# Reading a minibinder interface through its side chains

The target is a bacterial carrier domain-containing protein.

Target sequence: MQNKIEEIIYQALQNLADELENDALKNPNSQTKIYGVDGNLDSLALVSFITDVEQLIDEKMDKNITLADEKAMSSRNSPFKDVASLTQYIQSLL

Starting minibinder: MDKLQKRLLEKLKGLSNENVARVLKFIANITDFIAENPGEDLDADKFLAVIDGLEDYLKENGRFDAELKKQVKNAKKALREYKKMMQ

The two are predicted to dock like this:
Amino acid sequence: MQNKIEEIIYQALQNLADELENDALKNPNSQTKIYGVDGNLDSLALVSFITDVEQLIDEKMDKNITLADEKAMSSRNSPFKDVASLTQYIQSLL
Amino acid sequence: MDKLQKRLLEKLKGLSNENVARVLKFIANITDFIAENPGEDLDADKFLAVIDGLEDYLKENGRFDAELKKQVKNAKKALREYKKMMQ
Repeated sequence: MQNKIEEIIYQALQNLADELENDALKNPNSQTKIYGVDGNLDSLALVSFITDVEQLIDEKMDKNITLADEKAMSSRNSPFKDVASLTQYIQSLL
Repeated sequence: MDKLQKRLLEKLKGLSNENVARVLKFIANITDFIAENPGEDLDADKFLAVIDGLEDYLKENGRFDAELKKQVKNAKKALREYKKMMQ
């Protein structure tokens, strides 16, 4: 389950890599920064990324999760910081 | 609009009304987050352009119900207030 979540996150980052002209997003790993300090995504890219992840989780895991949520944004321990953080957050929602 | 804006617009067009409303709320929440955490930035004009395109699509396709009208209005308001604050 955690491996499948990480693979989906990688796929979503790779889908955006060409649009952002960001080679780091072509070969992501668990430490890849997503949003915030040193993040690879600006706010517009974040929204696109989040909707992609939600859709891919539904398609590949048959789960309906909500990442675009005010509680996630208000967390001091942001789930959107890096791949590892987002993976753990998604795992907690399943 | 640039490629990323067009990509997001097409994604939103394909979502259910419930999910569109949720994403619009999330966009508004990002403006609050950035106002309190200045390490990030938000291009309000790019978001406003995407939301304008989405609104036109929803109207043209009979999907612009009262809830989506409310959420479009709220998201645009949040983005305009953010833009004003950053001036």

Nothing here is measured in a lab: the structures and the effect of each replacement are computed predictions.

## Helix 2 near the target's Glu70

The first variant is N29I. The binder's Asn29, on helix 2, rests against the target's Glu70. The replacement is expected to help, and it is carried forward. Ile29 keeps the Glu70 contact and also reaches the target's Met73, while a few contacts shift elsewhere, with the binder's Leu15 now meeting the target's Thr51. A likely reason for the gain is that a branched hydrocarbon suits the nonpolar methionine better than an amide does.

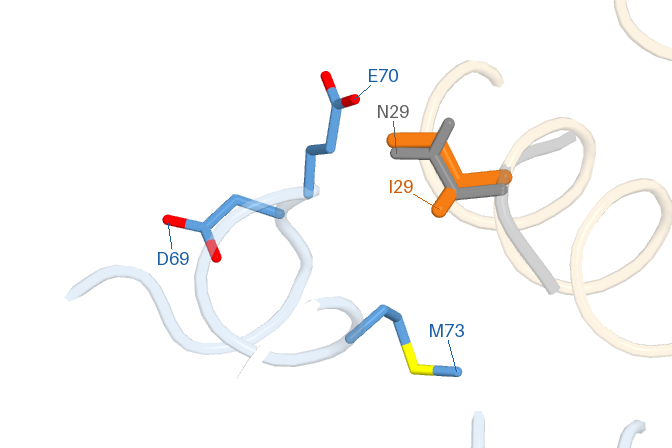
N29I beside the target's Asp69, Glu70 and Met73, with the old side chain in gray, the new one in orange and target residues in blue. Dashes in these pictures mark polar contacts in a single prediction; the text follows the consensus of the predictions, so the two can differ.

## Helices 1 and 3

On helix 1, R7S replaces an arginine that lies against the target's Leu16 and Glu19 and forms salt bridges with Glu19 and Asp52. This variant ranks higher and becomes the best design so far. Ser7 makes just a hydrogen bond to Glu19, but its neighbors adjust. The binder's Lys3 settles against Glu19, and its Lys11 trades contacts with the target's Thr51 and Gln55 for a hydrogen bond to Ser48 and packing against Asp52. Exposed salt bridges often contribute little, and removing the long arginine may let these lysines sit more comfortably.

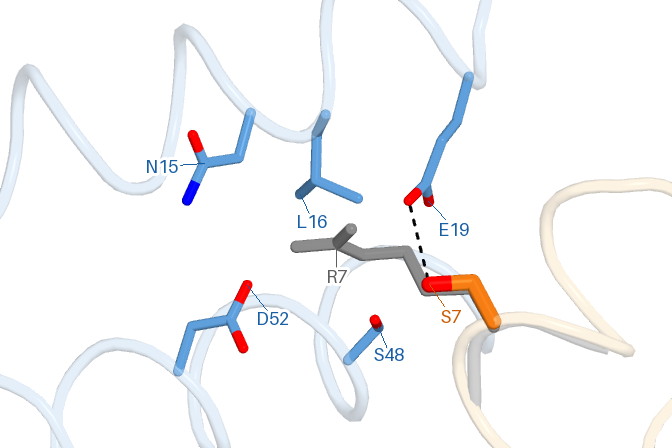
R7S with the target's Leu16, Glu19, Ser48 and Asp52.

L8I/K11E/F47L changes both helices. The binder's Leu8 touches the target's Leu44, Val47 and Ser48, Lys11 pairs with Ser48 and Asp52, and Phe47, on helix 3, covers Ser43, Leu44 and Val47. The combination ranks far lower and is dropped. Ile8 and Leu47 both lose the target's Val47, Leu47 also loses Ser43, and Glu11 puts a negative charge beside Asp52, where there was a salt bridge. Thinner packing and charge repulsion are both plausible causes, though their shares cannot be separated.

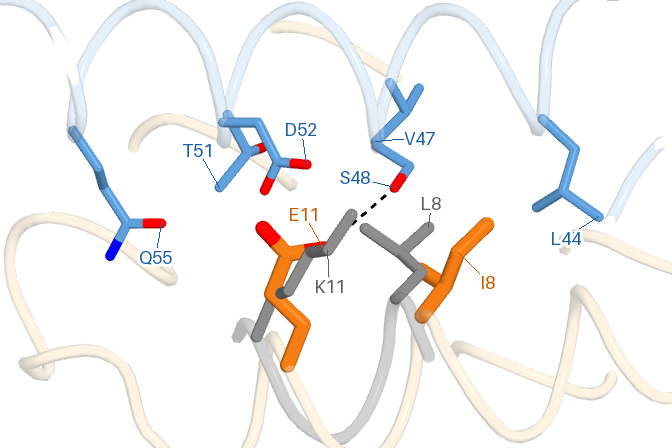
L8I and K11E with the target's Leu44, Val47, Ser48, Thr51, Asp52 and Gln55.

K6R alters a helix 1 lysine that has no lasting contact with the target. The ranking hardly moves, so Lys6 stays. Arginine keeps the positive charge and finds no partner either, which probably explains the indifference.

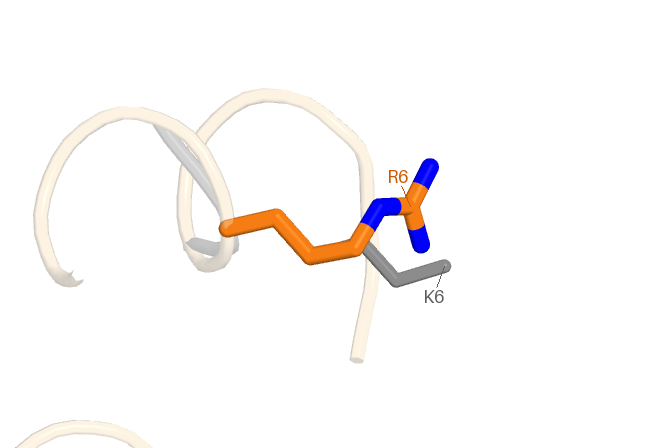
K6R, with no target residue near enough to be drawn.

F47V returns to the binder's Phe47 alone, the ring that spans the target's Ser43, Leu44 and Val47. This replacement is expected to hurt and is not kept. The valine reaches only Leu44, and the binder's Leu42 and Lys46 lose their contacts with Ser43 and Leu44, respectively. Being hydrophobic seems insufficient here: the side chain probably also needs the size to cover the patch.

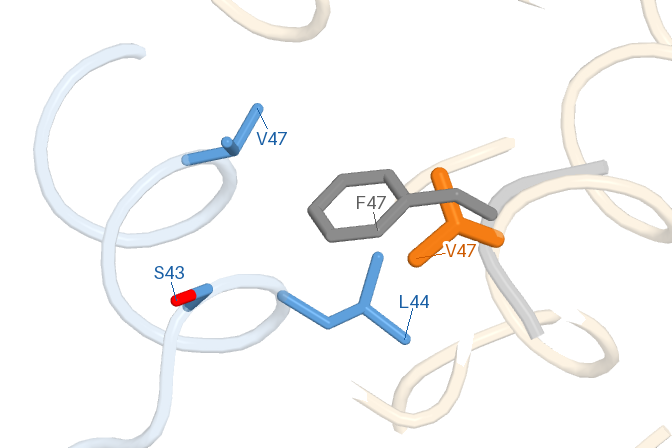
F47V facing the target's Ser43, Leu44 and Val47.

## Helix 2 and the stretch that follows

V23I/I30L/I34V exchanges three hydrophobic residues along helix 2. Val23 grazes the target's Val47 and Thr51, Ile30 leans on Met73, and Ile34 only brushes Tyr35 and Ser43. Together the replacements rank higher, and all three enter the best design so far. Leu30 keeps Met73 and adds the target's Tyr35, Ser43 and Leu46. Ile23 comes within faint reach of Glu54 and Ala68 as well, while Val34 remains marginal. A better fit at position 30 is a tempting explanation, but no variant tests it alone, so the credit belongs to the group.

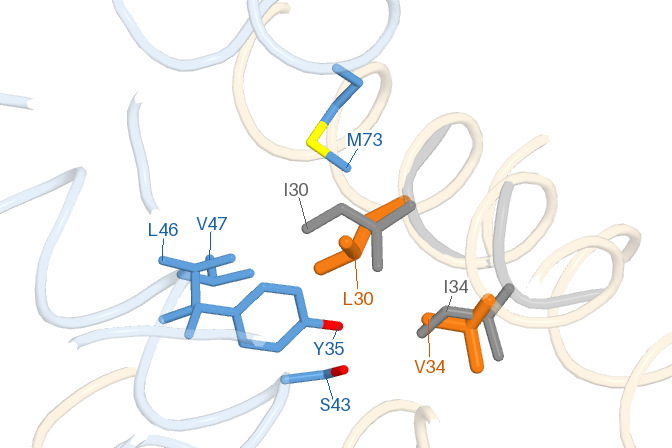
I30L and I34V with the target's Tyr35, Ser43, Leu46, Val47 and Met73.

In the loop after helix 2, D41N replaces an aspartate whose backbone hydrogen bonds to the target's Ser43. The variant ranks about level and is left behind. Asn41 has only a glancing contact with Ser43, suggesting that neither the charge nor that bond is decisive.

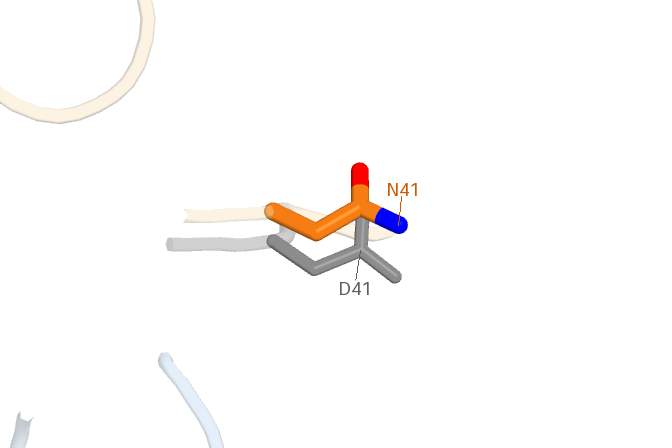
D41N in the binder's loop, with no target residue close enough to appear.

K46E reverses the charge of a helix 3 residue that lies against the target's Leu44. It is expected to make little difference, and Lys46 is retained. Glu46 still touches Leu44, although it now sits near the negative charge of the target's Asp42. Both side chains have a nonpolar stem that can supply the packing, and water may soften the repulsion.

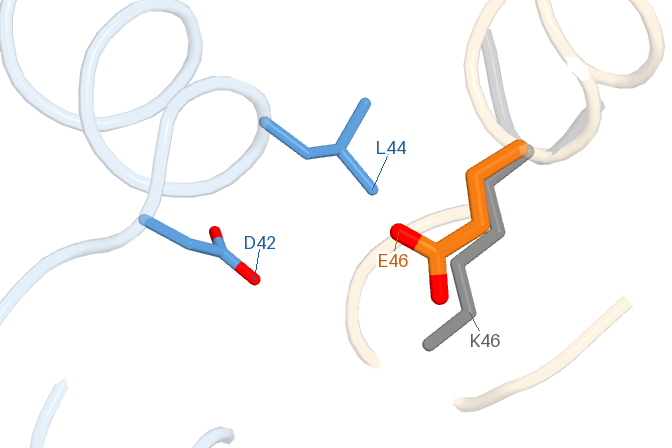
K46E near the target's Asp42 and Leu44.

## Along helices 1 and 2

K3Y/Q5D/F33N involves the binder's Lys3, which touches the target's Glu19, Gln5, which skims Leu44, and Phe33, which rests on Met73. The variant ranks lower than the best design so far and is discarded. Each new residue keeps its predecessor's partner, and the binder's Arg22 even gains a hydrogen bond to the backbone of the target's Ala68. The contacts do not explain the drop, and no one replacement can be blamed.

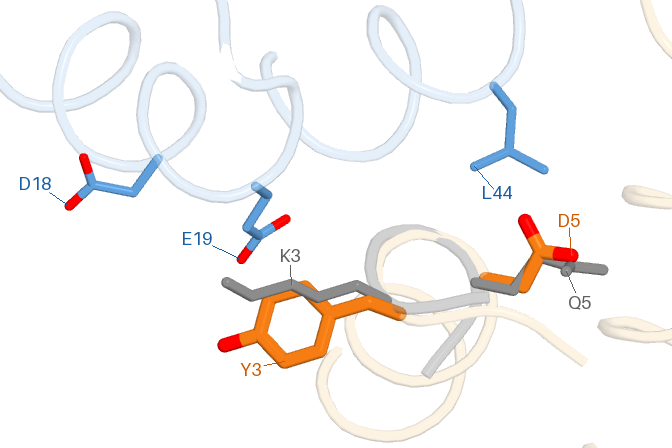
K3Y and Q5D with the target's Asp18, Glu19 and Leu44.

With I27Q, the change falls on a helix 2 isoleucine that sits against the target's Val47. Glutamine is expected to hurt, so Ile27 stays. Gln27 makes no consistent contact with the target, and the same Arg22 bond to Ala68 appears without rescuing the variant. A polar amide is probably a poor companion for the methyl groups of Val47.

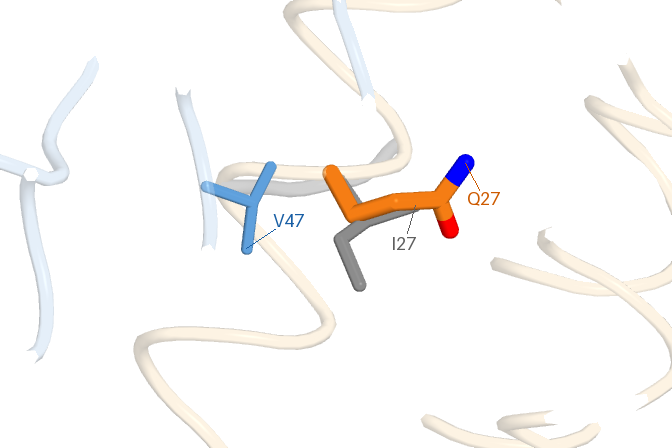
I27Q opposite the target's Val47.

## The loop and the end of helix 2

L42F puts an aromatic ring in place of a loop leucine that touches the target's Ser43. The ranking is essentially unchanged, and the replacement is not adopted. Phe42 meets the same serine, while the backbone hydrogen bond from the binder's Asp41 disappears. The extra bulk seems to find nothing more to cover.

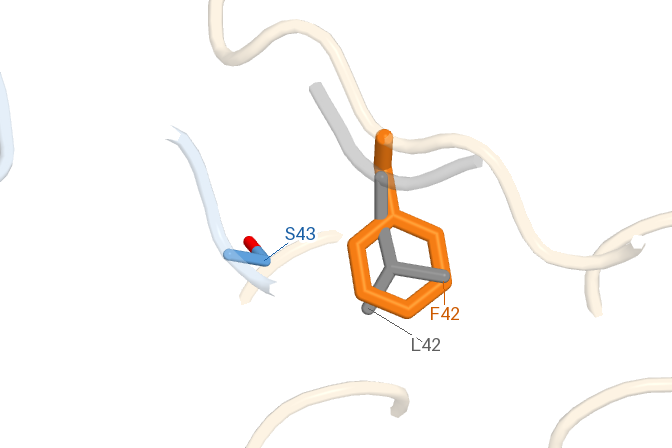
L42F next to the target's Ser43.

E40D shortens a loop glutamate that lies along the target's Tyr35 and Gly36. This comes out about even, leaving Glu40 in place. Asp40 keeps only Tyr35, but neighboring Asp41 gains a contact with the target's Asp42 and a backbone-to-backbone hydrogen bond with Ser43. The loop may simply be trading one modest contact for another.

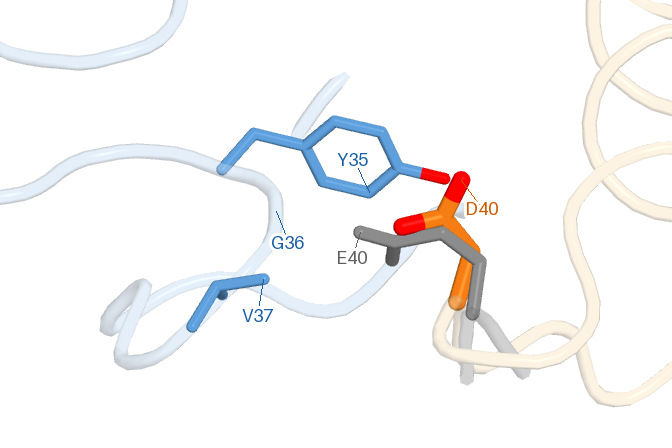
E40D with the target's Tyr35, Gly36 and Val37.

F33Y adds a hydroxyl to the helix 2 ring that rests on the target's Met73. It is expected neither to help nor to hurt, and Phe33 remains. Tyr33 makes the same contact, presumably through the ring the two residues share, and its hydroxyl gains no hydrogen bond to the target.

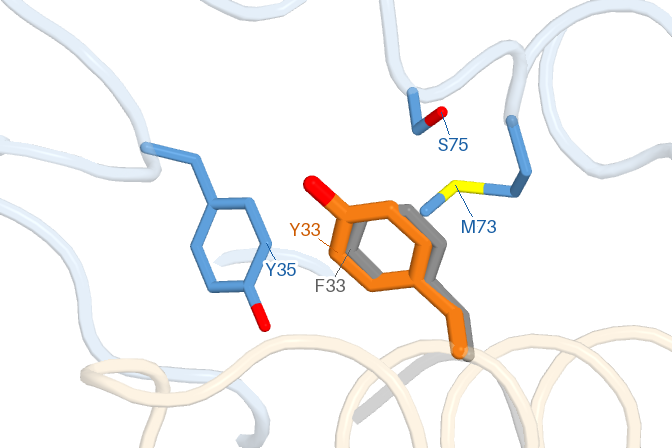
F33Y among the target's Tyr35, Met73 and Ser75.

V34A/E40Y/D41N combines changes to Val34, in faint contact with the target's Tyr35 and Ser43, to Glu40, against Tyr35 and Gly36, and to Asp41, bonded through its backbone to Ser43. The variant ranks alongside the best design so far and is not carried forward. Tyr40 extends to the target's Val37, but Ala34 falls out of contact, Asn41 loses the hydrogen bond, and the binder's Leu30 lets go of Ser43. Gains and losses could be cancelling, though the single replacements at 40 and 41 also point to a tolerant loop.

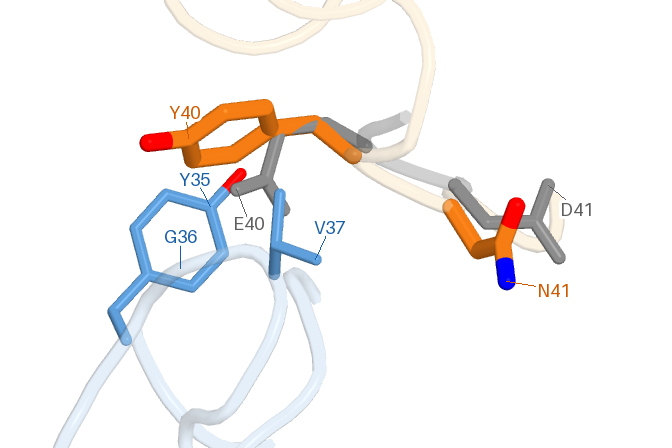
E40Y and D41N with the target's Tyr35, Gly36 and Val37.

## Around the target's Val47

F26V replaces a helix 2 phenylalanine that touches the target's Val47, Ile50, Ala68, Asp69 and Met73. The variant ranks far lower and is set aside. Val26 holds on to Ala68 alone, and the binder's Leu15 loses the target's Thr51. The ring bridges the target helix bearing Val47 and the stretch from Ala68 to Met73, a gap that valine is probably too short to span.

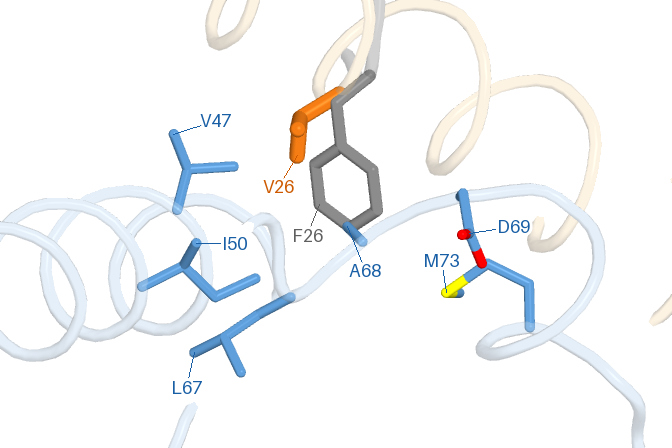
F26V with the target's Val47, Ile50, Leu67, Ala68, Asp69 and Met73.

F26D puts a carboxylate in place of that same bridging ring. It is expected to hurt badly, so Phe26 stays. Asp26 also packs only against Ala68, and it brings its charge close to the target's Glu54. The binder's Ile29 picks up the target's Asp69, but Leu8 loses Leu44 and Leu15 loses Thr51. Since uncharged valine also fares poorly, lost packing is the likely common cause, with repulsion a possible extra cost.

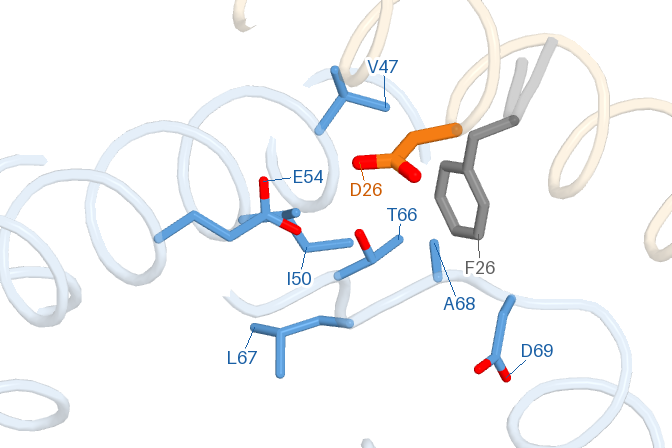
F26D with the target's Val47, Ile50, Glu54, Ala68 and Asp69.

On helix 1, L8D replaces the leucine that nestles against the target's Leu44, Val47 and Ser48. The result ranks lower, and Leu8 is kept. Asp8 touches Ser48 and hydrogen bonds to it, but gives up both hydrophobic partners, and the binder's Ile27 also parts from Val47. A new hydrogen bond apparently cannot repay the loss of nonpolar packing and the cost of placing a charge beside it.

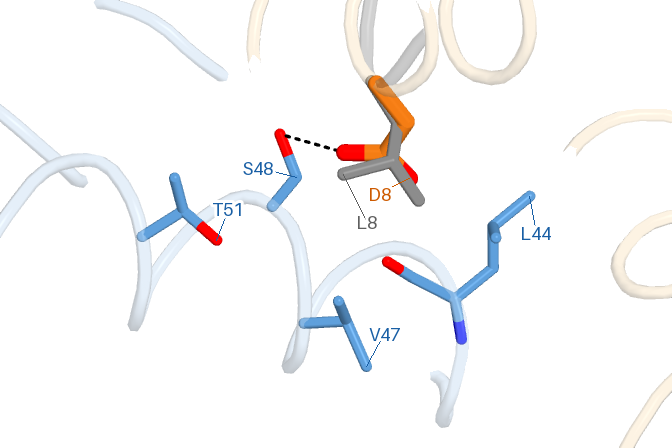
L8D with the target's Leu44, Val47, Ser48 and Thr51.

## The interface as a whole

The best design overall carries R7S/V23I/N29I/I30L/I34V. It ranks far higher than the starting minibinder, and its interface is predicted with confidence.

Final sequence: MDKLQKSLLEKLKGLSNENVARILKFIAILTDFVAENPGEDLDADKFLAVIDGLEDYLKENGRFDAELKKQVKNAKKALREYKKMMQ

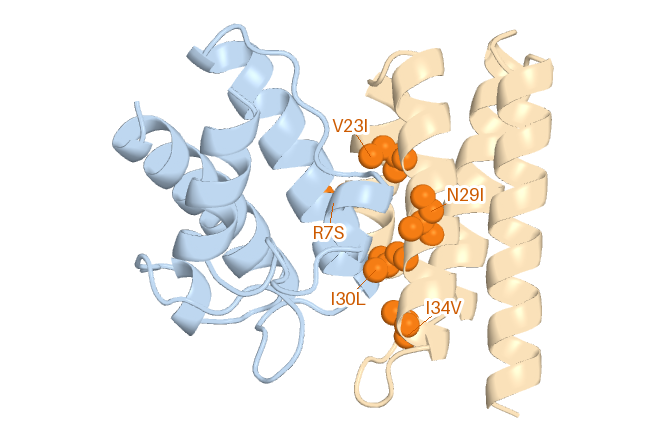
The final complex, with the target in pale blue, the binder in pale orange and side chains that differ from the start as orange spheres.

The predictions favor a binder that covers the target's Leu44, Val47, Ile50 and Met73 with hydrophobic side chains large enough to reach them. Phe26 has the strongest support, followed by Phe47, Leu8 and Ile27, and all four of these binder residues converge on the target's Val47. Toward Met73, isoleucine is preferred to asparagine at binder position 29, and Leu30 is favored as part of a set with Ile23 and Val34.

Among the binder's polar positions, a small serine at 7 is preferred to arginine despite the lost salt bridges. Lys11 and Arg22 complement the target's Asp52 and Glu54, although neither is tested alone. Positions 6, 40, 41, 42 and 46 tolerate the replacements tried, and position 33 accepts either phenylalanine or tyrosine.

The predictions argue against shrinking the rings at binder positions 26 and 47, and against polar or charged side chains at 8, 26 and 27. An acid at 11, next to the target's Asp52, is also suspect, though it appears only together with other replacements.